# Antibody replacements against a bacterial plasmid stabilization system protein

Target sequence: MFLKFSPQSALDLEEIGDYIARENPLRAISFLEELEKHCQKITETPEAFPLRKDFAHNLRMAVHGNYLIFFSVEFDMLRIERILHGARKIGELL

Starting antibody Fv, numbered sequentially along each chain: VH: EVQLVQSGAEVKKPGSSVKVSCKASGYTFIGYEISWVRQAPGQGLEWMGEIIPIADTAYYAQKFQGRVTITADESTSTAYMELSSLRSEDTAVYYCARGDKDTDGFAYWGQGTLVTVSS VL: NFMLTQPHSVSESPGKTVTISCTRSSGRIVPDSLQWYQQRPGSAPTTVIYRGSKRASGVPDRFSGSIDSSSNSASLTISGLKTEDEADYYCQSSLFDIPLVVFGGGTKLTVL

The predicted pose of the binder on its target:
């Protein structure tokens, strides 16, 4: 299964990395690596993550700490749509 | 208008448990985290933990790990905090607070629930 | 993890200026994660400053916040002190990589 990041999720990752880097630059790098590794792991069993009817079409969600990974699956592609901090930005999707 | 309304004051004996409720209104409940913060008499604010309702996932401060359980009920828009093995030093006002979409802070607070632990 | 250290109390006369410090013990203090709350007796805290320097809605211009990176500290400054400013003040910050929220120890402001 192919993993792709939407343009908006790529911007989300940059924002997360930049925000952590203000406090701890080395941790920013390792945290982004953790997120990417988690996204790759999702491609192994994407159906283990239920569809969220309260969100847009075919959107699934995985949890990484207090961050939420939103993705969709079409055929052999898994696309990361957003990666958001659970405390602050979820209301914008609803 | 965003409101967080907490359950009433409680008097508990040492070794028992307390469960405080926080009913949310005026916003989409699952879209925001709820934290629990306590304040002992004459003392400062102390963060206990949080829940992300949409993920049904809670996180706890190390001090409270193993004694606190934070839950949410989406159908009633209510968060709960349960503290077990109560001691006299757990006497405090317990607040729920909602995360803010634009900061890491808490824009909305419940009115507080006094829990008194005495023999 | 980190601590936020505030003076236990400060006092000043009406019309004067007071500054309350908040020093972070480890890791860099960052404006985007730094809030100040006011708490009057018997009431829940209310936000006065968010993101280091931005005033919450309804907060007078005499309240201001700043960050000093060299001392790893934040400051809440209240000019033109009024008796109604007498309250407890807390700084608060969070980590972004793990779910942790930290409050300062609080500062009791007395207006004499």
């Amino acid at each position: 299964m192919f993993l792709k990041f939407s343009p908006q999720s790529a911007l989300d990752l940059e924002e997360i990395g930049d925000y952590i880097a203000r406090e701890n630059p080395l941790r920013a790098i390792s945290f982004l690596e953790e997120l990417e590794k988690h996204c790759q792991k999702i491609t192994e069993t994407p159906e283990a993550f239920p569809l969220r009817k309260d969100f847009a079409h075919n959107l699934r969600m995985a949890v990484h700490g207090n961050y939420l990974i939103f993705f969709s699956v079409e055929f052999d592609m898994l696309r990361i749509e957003r990666i958001l901090h659970g405390a602050r930005k979820i209301g914008e999707l609803l | 208008e965003v409101q967080l309304v907490q359950s009433g004051a409680e008097v508990k004996k040492p070794g028992s448990s307390v469960k405080v409720s926080c009913k949310a209104s005026g916003y989409t409940f699952i879209g925001y985290e709820i934290s629990w913060v306590r304040q002992a008499p004459g003392q400062g604010l102390e963060w206990m933990g949080e829940i992300i309702p949409i993920a049904d996932t809670a996180y706890y401060a190390q001090k409270f790990q193993g004694r606190v359980t934070i839950t949410a009920d989406e159908s009633t828009s209510t968060a709960y905090m349960e503290l077990s093995s109560l001691r006299s030093e757990d006497t405090a006002v317990y607040y729920c607070a909602r995360g803010d979409k634009d900061t890491d802070g808490f824009a909305y607070w419940g009115q507080g629930t006094l829990v008194t632990v005495s023999s | 993890n980190f601590m936020l250290t505030q003076p236990h109390s400060v006092s000043e006369s009406p019309g004067k200026t007071v500054t309350i410090s908040c020093t972070r013990s480890s890791g860099r203090i960052v404006p985007d994660s730094l809030q100040w709350y006011q708490q009057r007796p018997g009431s829940a805290p209310t936000t006065v400053i968010y993101r280091g320097s931005k005033r919450a809605s309804g907060v007078p211009d005499r309240f201001s916040g700043s960050i000093d990176s060299s001392s790893n500290s934040a400051s809440l400054t209240i000019s033109g002190l009024k008796t109604e400013d007498e309250a407890d003040y807390y700084c608060q910050s969070s980590l972004f990589d793990i779910p942790l929220v930290v409050f300062g120890g609080g500062t009791k402001l007395t207006v004499l």

All structures here are computed, so every effect on binding is a prediction, not a measurement.

## Trial 1: light P99Q

Light P99, in CDR-L3, rests against target N66. Does P99Q show enhanced predicted affinity over the starting design, our first baseline?

Result: No, diminished. Glutamine cannot be placed reliably, so its contacts are unknown. Proline's rigid ring may help shape the loop, and it stays.

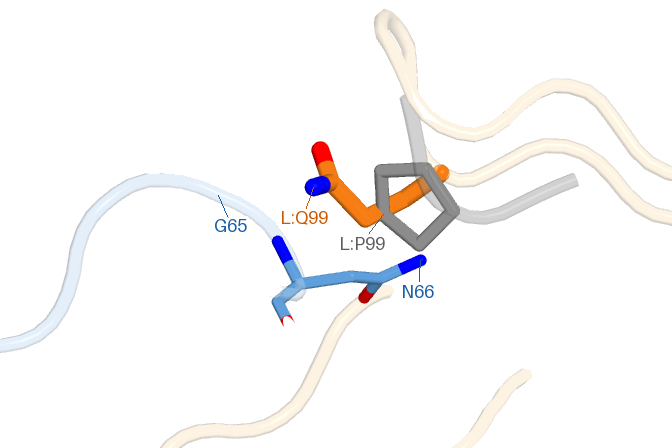
Light P99Q is shown near target G65 and N66, with the old side chain gray, the new one orange and target residues blue. Only one of the repeated predictions is pictured each time, with dashes for its possible hydrogen bonds; the text counts only contacts that most of the models share.

## Trial 2: heavy I54L

Heavy I54, in CDR-H2, packs against target F55 and I90, and its backbone hydrogen-bonds to target R52. Statement: I54L would impair recognition. True?

Result: Not true; predicted recognition stays steady. Leucine keeps the bond and target F55 while trading target I90 for M61, apparently an even hydrophobic exchange. The baseline keeps isoleucine.

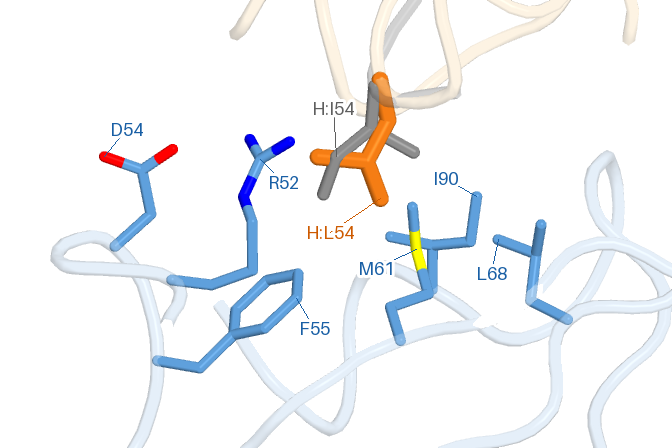
Heavy I54L is shown with target R52, F55, M61 and I90.

## Trial 3: light P99S

This replacement puts a small polar residue where proline meets target N66. Does light P99S tend to improve or spoil binding?

Result: It tends to spoil predicted binding and is dropped. Serine's position is uncertain. Both serine and the longer glutamine lose ground, suggesting that the ring matters more than size.

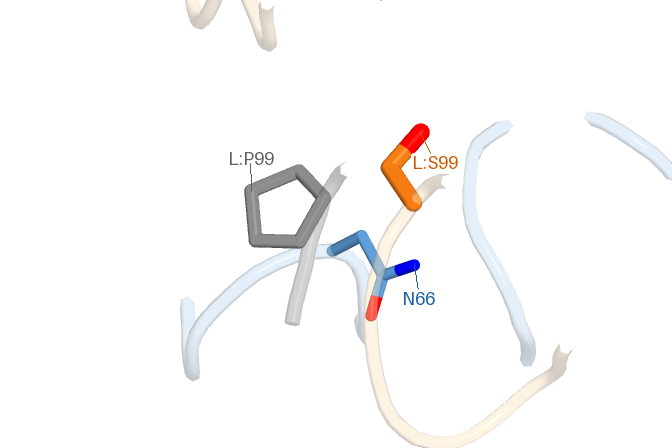
Light P99S is shown beside target N66.

## Trial 4: light D32N + light F96Y

Light D32, in CDR-L1, contacts target Y19 and forms a salt bridge with target R22. Light F96, in CDR-L3, lies against target Y19 and I20, its backbone bonded to target Y67. Should we expect D32N + F96Y to leave binding intact, or change it?

Result: Change it, for the worse in the prediction, so the baseline stands. Neither new residue is placed with confidence. Losing the charge or adding a hydroxyl at a hydrophobic contact could each be responsible.

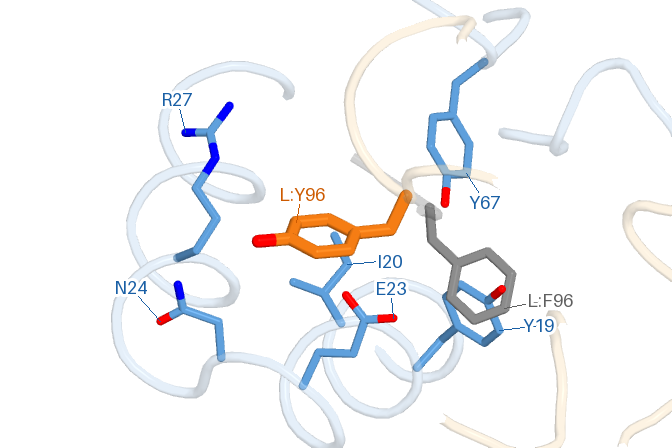
Light F96Y is shown with target Y19, I20, E23 and Y67.

## Trial 5: light S94V + light F96L

Light S94, in CDR-L3, has no lasting target contact, while light F96 covers target Y19 and I20. Is S94V + F96L predicted to be the better binder?

Result: Yes, predicted better, and both join the baseline. Valine grazes target Y19 and E23. Leucine retains phenylalanine's contacts and adds packing and a backbone hydrogen bond with target E23. Nearby, light R28 gains target P25, light D32 stops packing against target Y19, and light D97 lies close to the like-charged target E23. Leucine may fit this helix better, but the credit cannot be separated from valine's.

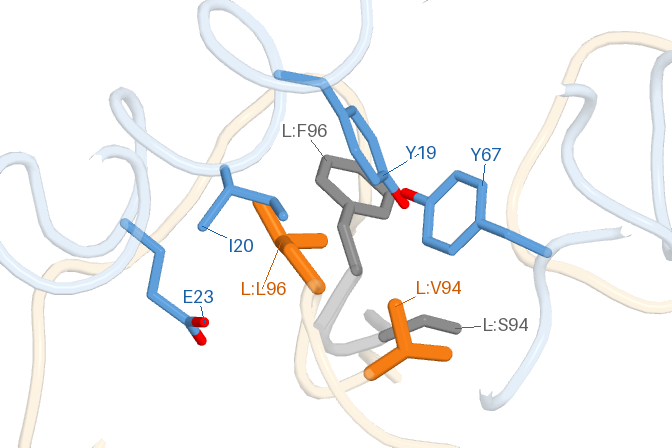
Light S94V + light F96L is shown with target Y19, I20, E23 and Y67.

## Trial 6: light L95F + light L96D

In CDR-L3, light L95 brushes target E23, and light L96 sits against target Y19, I20 and E23. Does L95F + L96D show enhanced predicted affinity over the baseline?

Result: No, greatly diminished, and both are discarded. Neither has a dependable modelled position. Burying aspartate's charge beside target I20 and the acidic E23 is plausibly costly, though phenylalanine's bulk may contribute.

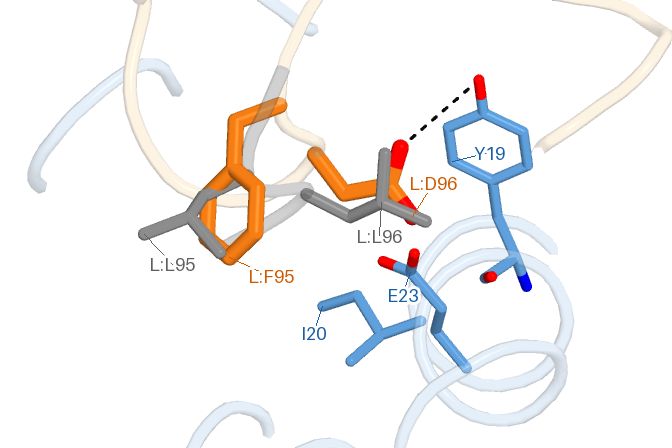
Light L95F + light L96D is shown with target Y19, I20 and E23.

## Trial 7: heavy K101N

Heavy K101, in CDR-H3, only just reaches target R88. Statement: K101N would impair recognition. True?

Result: Not true; modelled recognition holds steady. Asparagine packs against target R88 and removes a positive charge near it, yet neither change seems to matter much. Lysine stays.

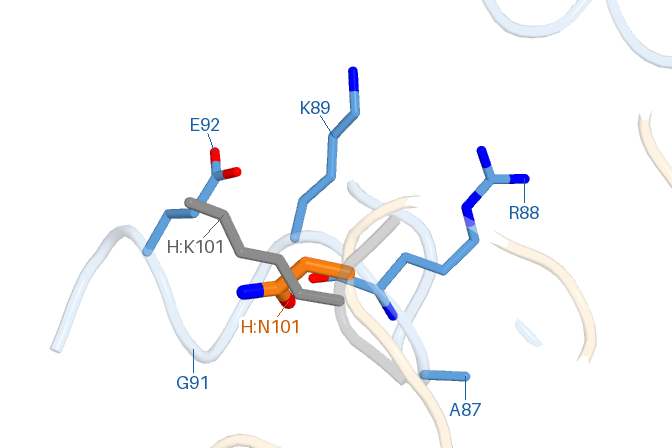
Heavy K101N is shown with target A87, R88 and K89.

## Trial 8: light R28N + light V30L

In CDR-L1, light R28 touches target E23 and P25, and light V30 touches target R22 and E23. Does R28N + V30L tend to improve or spoil binding?

Result: It is predicted to do neither, leaving the baseline unchanged. Asparagine loses target P25 but bonds backbone to backbone with target E23, while leucine keeps valine's partners. Heavy T57 gains target V63. The light L95 and L96 backbones bond to target N66, and the latter releases target Y67. These gains and losses may cancel.

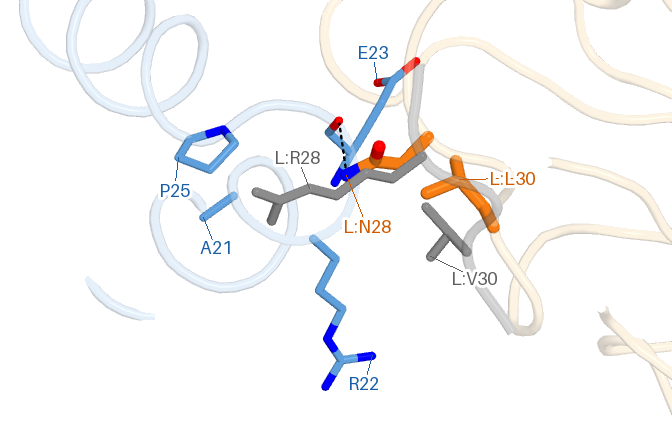
Light R28N + light V30L is shown with target R22, E23 and P25.

## Trial 9: light L96V

Light L96 packs against target Y19, I20 and E23, with backbone bonds to target E23 and Y67. Should we expect L96V to leave binding intact, or change it?

Result: Predicted binding changes for the worse, so leucine remains. Valine's contacts are unresolved. Shorter and branched nearer the backbone, it may fail to reach the same surface despite being hydrophobic.

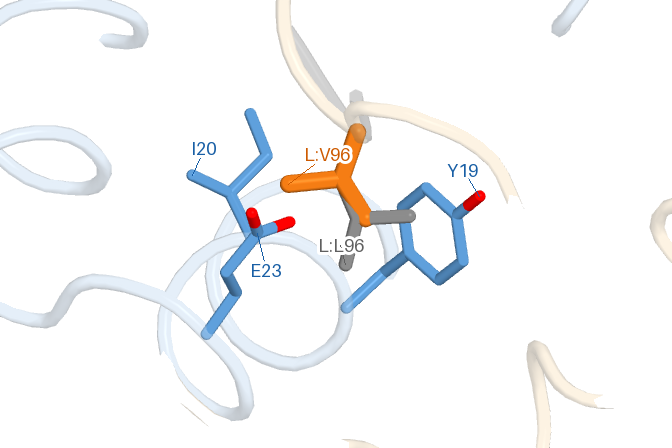
Light L96V is shown with target Y19, I20 and E23.

## Trial 10: heavy E50Q

Heavy E50, in CDR-H2, makes glancing contact with target N66. Is E50Q predicted to be the better binder?

Result: Yes, predicted better, and it enters the baseline. Glutamine itself has no consistent target contact. However, the light L95 and L96 backbones gain hydrogen bonds to target N66, and light R28 bonds backbone to backbone with target E23. Removing the charge may help the neighbouring light loops settle.

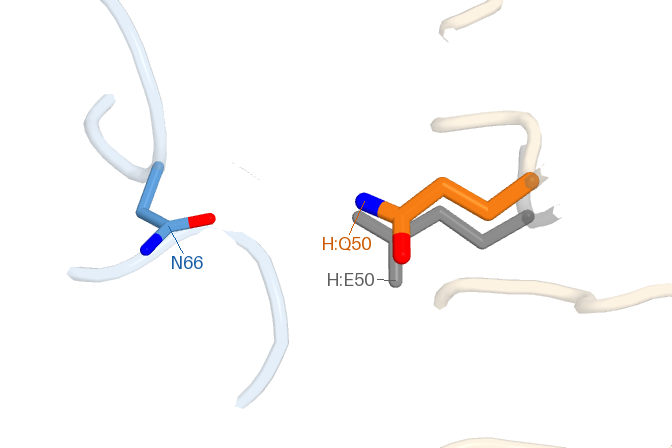
Heavy E50Q is shown with target N66.

## Trial 11: heavy F106L + light R28N

Heavy F106, in CDR-H3, has no persistent target contact. Light R28 meets target E23 through packing and a backbone bond. Does F106L + R28N show enhanced predicted affinity over the baseline?

Result: Yes, enhanced, and both are carried forward. Leucine likewise has no regular target partner. Asparagine keeps the target E23 contacts and hydrogen-bonds to the backbone of target R22. That bond may help, but light R28N brought no gain in its earlier pairing, and heavy F106L could act through internal packing.

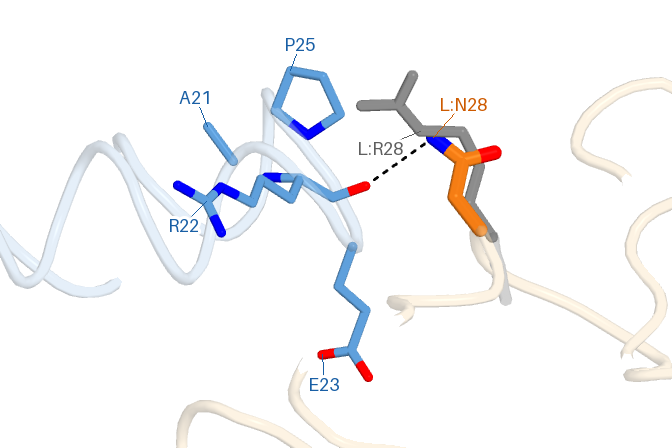
Light R28N is shown with target R22, E23 and P25.

## Trial 12: heavy Y32L

Heavy Y32, in CDR-H1, skims target A87. Statement: Y32L would impair recognition. True?

Result: Not true; predicted recognition stays level. Leucine sits more snugly against target A87, but so small a surface may offer little to gain. Tyrosine is retained.

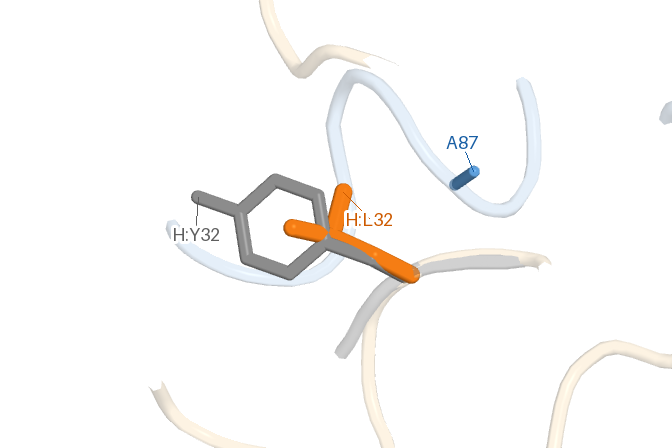
Heavy Y32L is shown beside target A87.

## Trial 13: heavy Y32H

Here a smaller, polar ring replaces the tyrosine that skims target A87. Does heavy Y32H tend to improve or spoil binding?

Result: It seems to do neither in the prediction, and the baseline holds. Histidine makes no sustained target contact. Three different side chains fare alike, suggesting that this position contributes little.

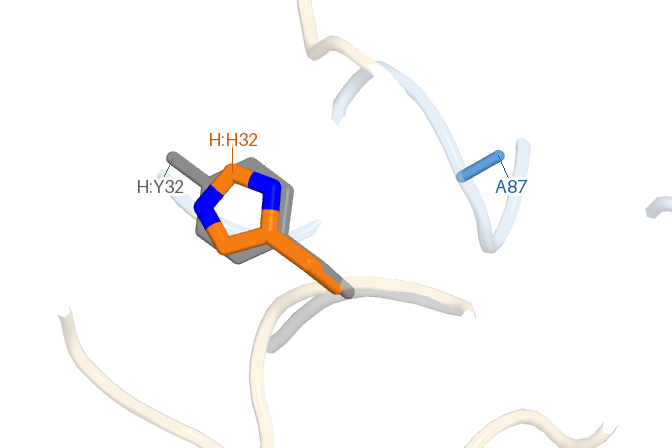
Heavy Y32H is shown beside target A87.

## Trial 14: heavy T57V + heavy T103D

Heavy T57, in CDR-H2, leans on target V63, and heavy T103, in CDR-H3, grazes target R88. Should we expect T57V + T103D to leave binding intact, or change it?

Result: Binding is expected to stay intact, and neither is adopted. Valine only brushes target V63. Aspartate remains at the fringe of target R88 and forms no salt bridge, which may explain why the opposite charge brings no evident benefit.

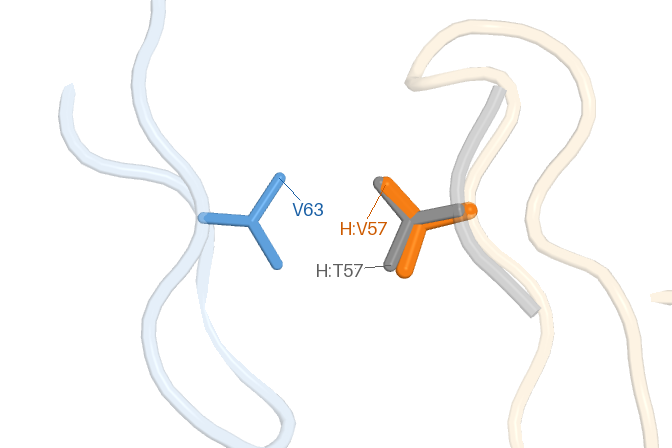
Heavy T57V is shown beside target V63.

## Trial 15: light L96D + light I98P

Light L96 covers target Y19, I20 and E23, and the backbone of light I98, also in CDR-L3, hydrogen-bonds to target N66. Is L96D + I98P predicted to be the better binder?

Result: No, predicted far worse, and the pair is dropped. Neither residue can be located reliably. Aspartate again accompanies a large loss, pointing to the cost of replacing leucine with a charge. Proline, which lacks a backbone NH, could also disrupt the loop's bonding.

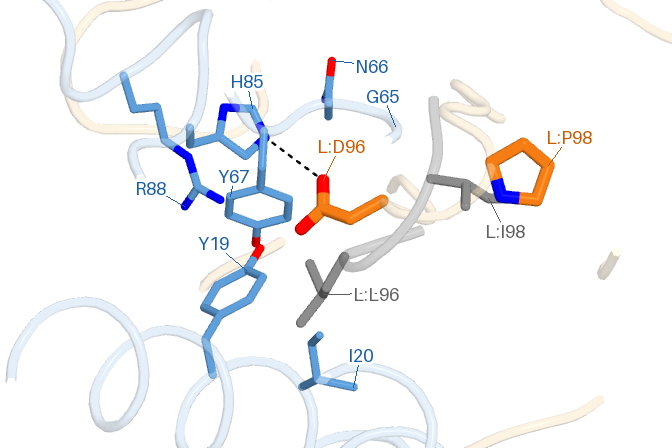
Light L96D + light I98P is shown with target Y19, I20, N66 and Y67.

## Trial 16: light G27K + light L96N

Light G27, in CDR-L1, scarcely meets target E23, while light L96 lies against target Y19, I20 and E23. Does G27K + L96N show enhanced predicted affinity over the baseline?

Result: No, greatly diminished, so neither is kept. Lysine packs against target E23. Asparagine keeps leucine's packing partners and adds hydrogen bonds to target Y19, but it and light D97 each lose a backbone bond to target N66. The new polar bonds probably cannot repay the lost hydrophobic burial, although lysine may share the blame.

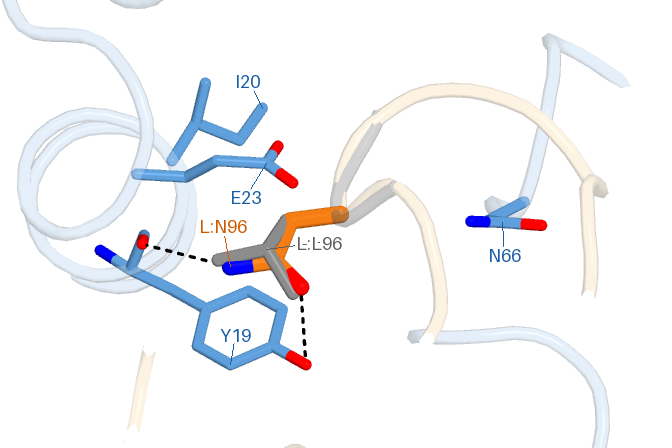
Light L96N is shown with target Y19, I20, E23 and N66.

## Trial 17: light D97T

Light D97, in CDR-L3, packs against target R27 and F31, forms a salt bridge with that arginine and bonds through its backbone to target N66. It also lies near the acidic target E23. Statement: D97T would impair recognition. True?

Result: Not true; recognition is predicted to improve, and threonine joins the baseline. It keeps the packing and backbone bonds and adds target I20. The salt bridge disappears, as does one between heavy E74 and target R52. Less repulsion and more nonpolar contact apparently outweigh those losses.

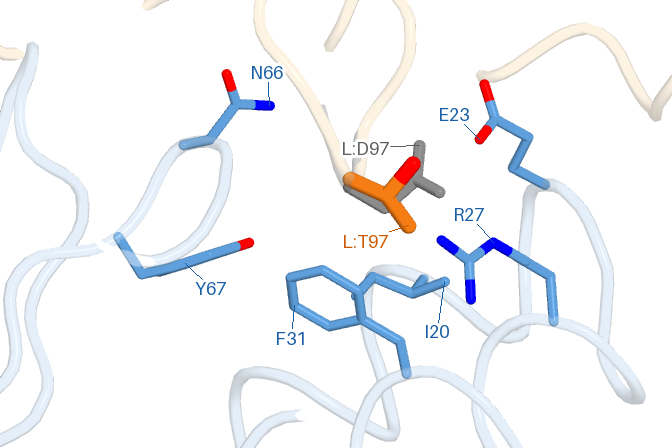
Light D97T is shown with target I20, E23, R27, F31 and N66.

## Heavy E50Q + F106L with light R28N + S94V + F96L + D97T

The best design carries these replacements and is predicted to bind far better than the start, with a confidently modelled interface.

Final sequence: VH: EVQLVQSGAEVKKPGSSVKVSCKASGYTFIGYEISWVRQAPGQGLEWMGQIIPIADTAYYAQKFQGRVTITADESTSTAYMELSSLRSEDTAVYYCARGDKDTDGLAYWGQGTLVTVSS VL: NFMLTQPHSVSESPGKTVTISCTRSSGNIVPDSLQWYQQRPGSAPTTVIYRGSKRASGVPDRFSGSIDSSSNSASLTISGLKTEDEADYYCQSVLLTIPLVVFGGGTKLTVL

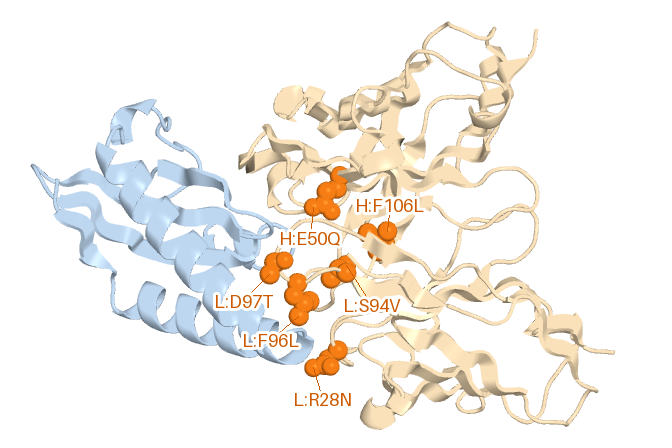
The final complex is shown with the target pale blue, the binder pale orange and side chains that differ from the start as orange spheres.

## What the predictions favor

The predictions favor a CDR-L3 that packs against the target's helical surface at Y19, I20, E23, R27 and F31 while its backbone bonds to target N66. Leucine is the preferred residue at light 96, introduced alongside valine at light 94. Uncharged threonine suits light 97, and proline suits light 99. Nearby, heavy 50 does better with a neutral amide than an acid.

In CDR-L1, the favored model pairs light R24 with target E23 and light D32 with target R22 through salt bridges, while light N28 bonds to the target backbone. Heavy D104 pairs with target R88, and either isoleucine or leucine at heavy 54 covers target F55. The replacements tried at heavy 32, 57, 101 and 103 make little predicted difference.

The predictions argue against shortening light 96 to valine or exchanging light P99 for glutamine or serine. The largest losses all involve aspartate or asparagine at light 96, though always with a second replacement, so a hydrophobic side chain of leucine's reach is the best-supported choice there.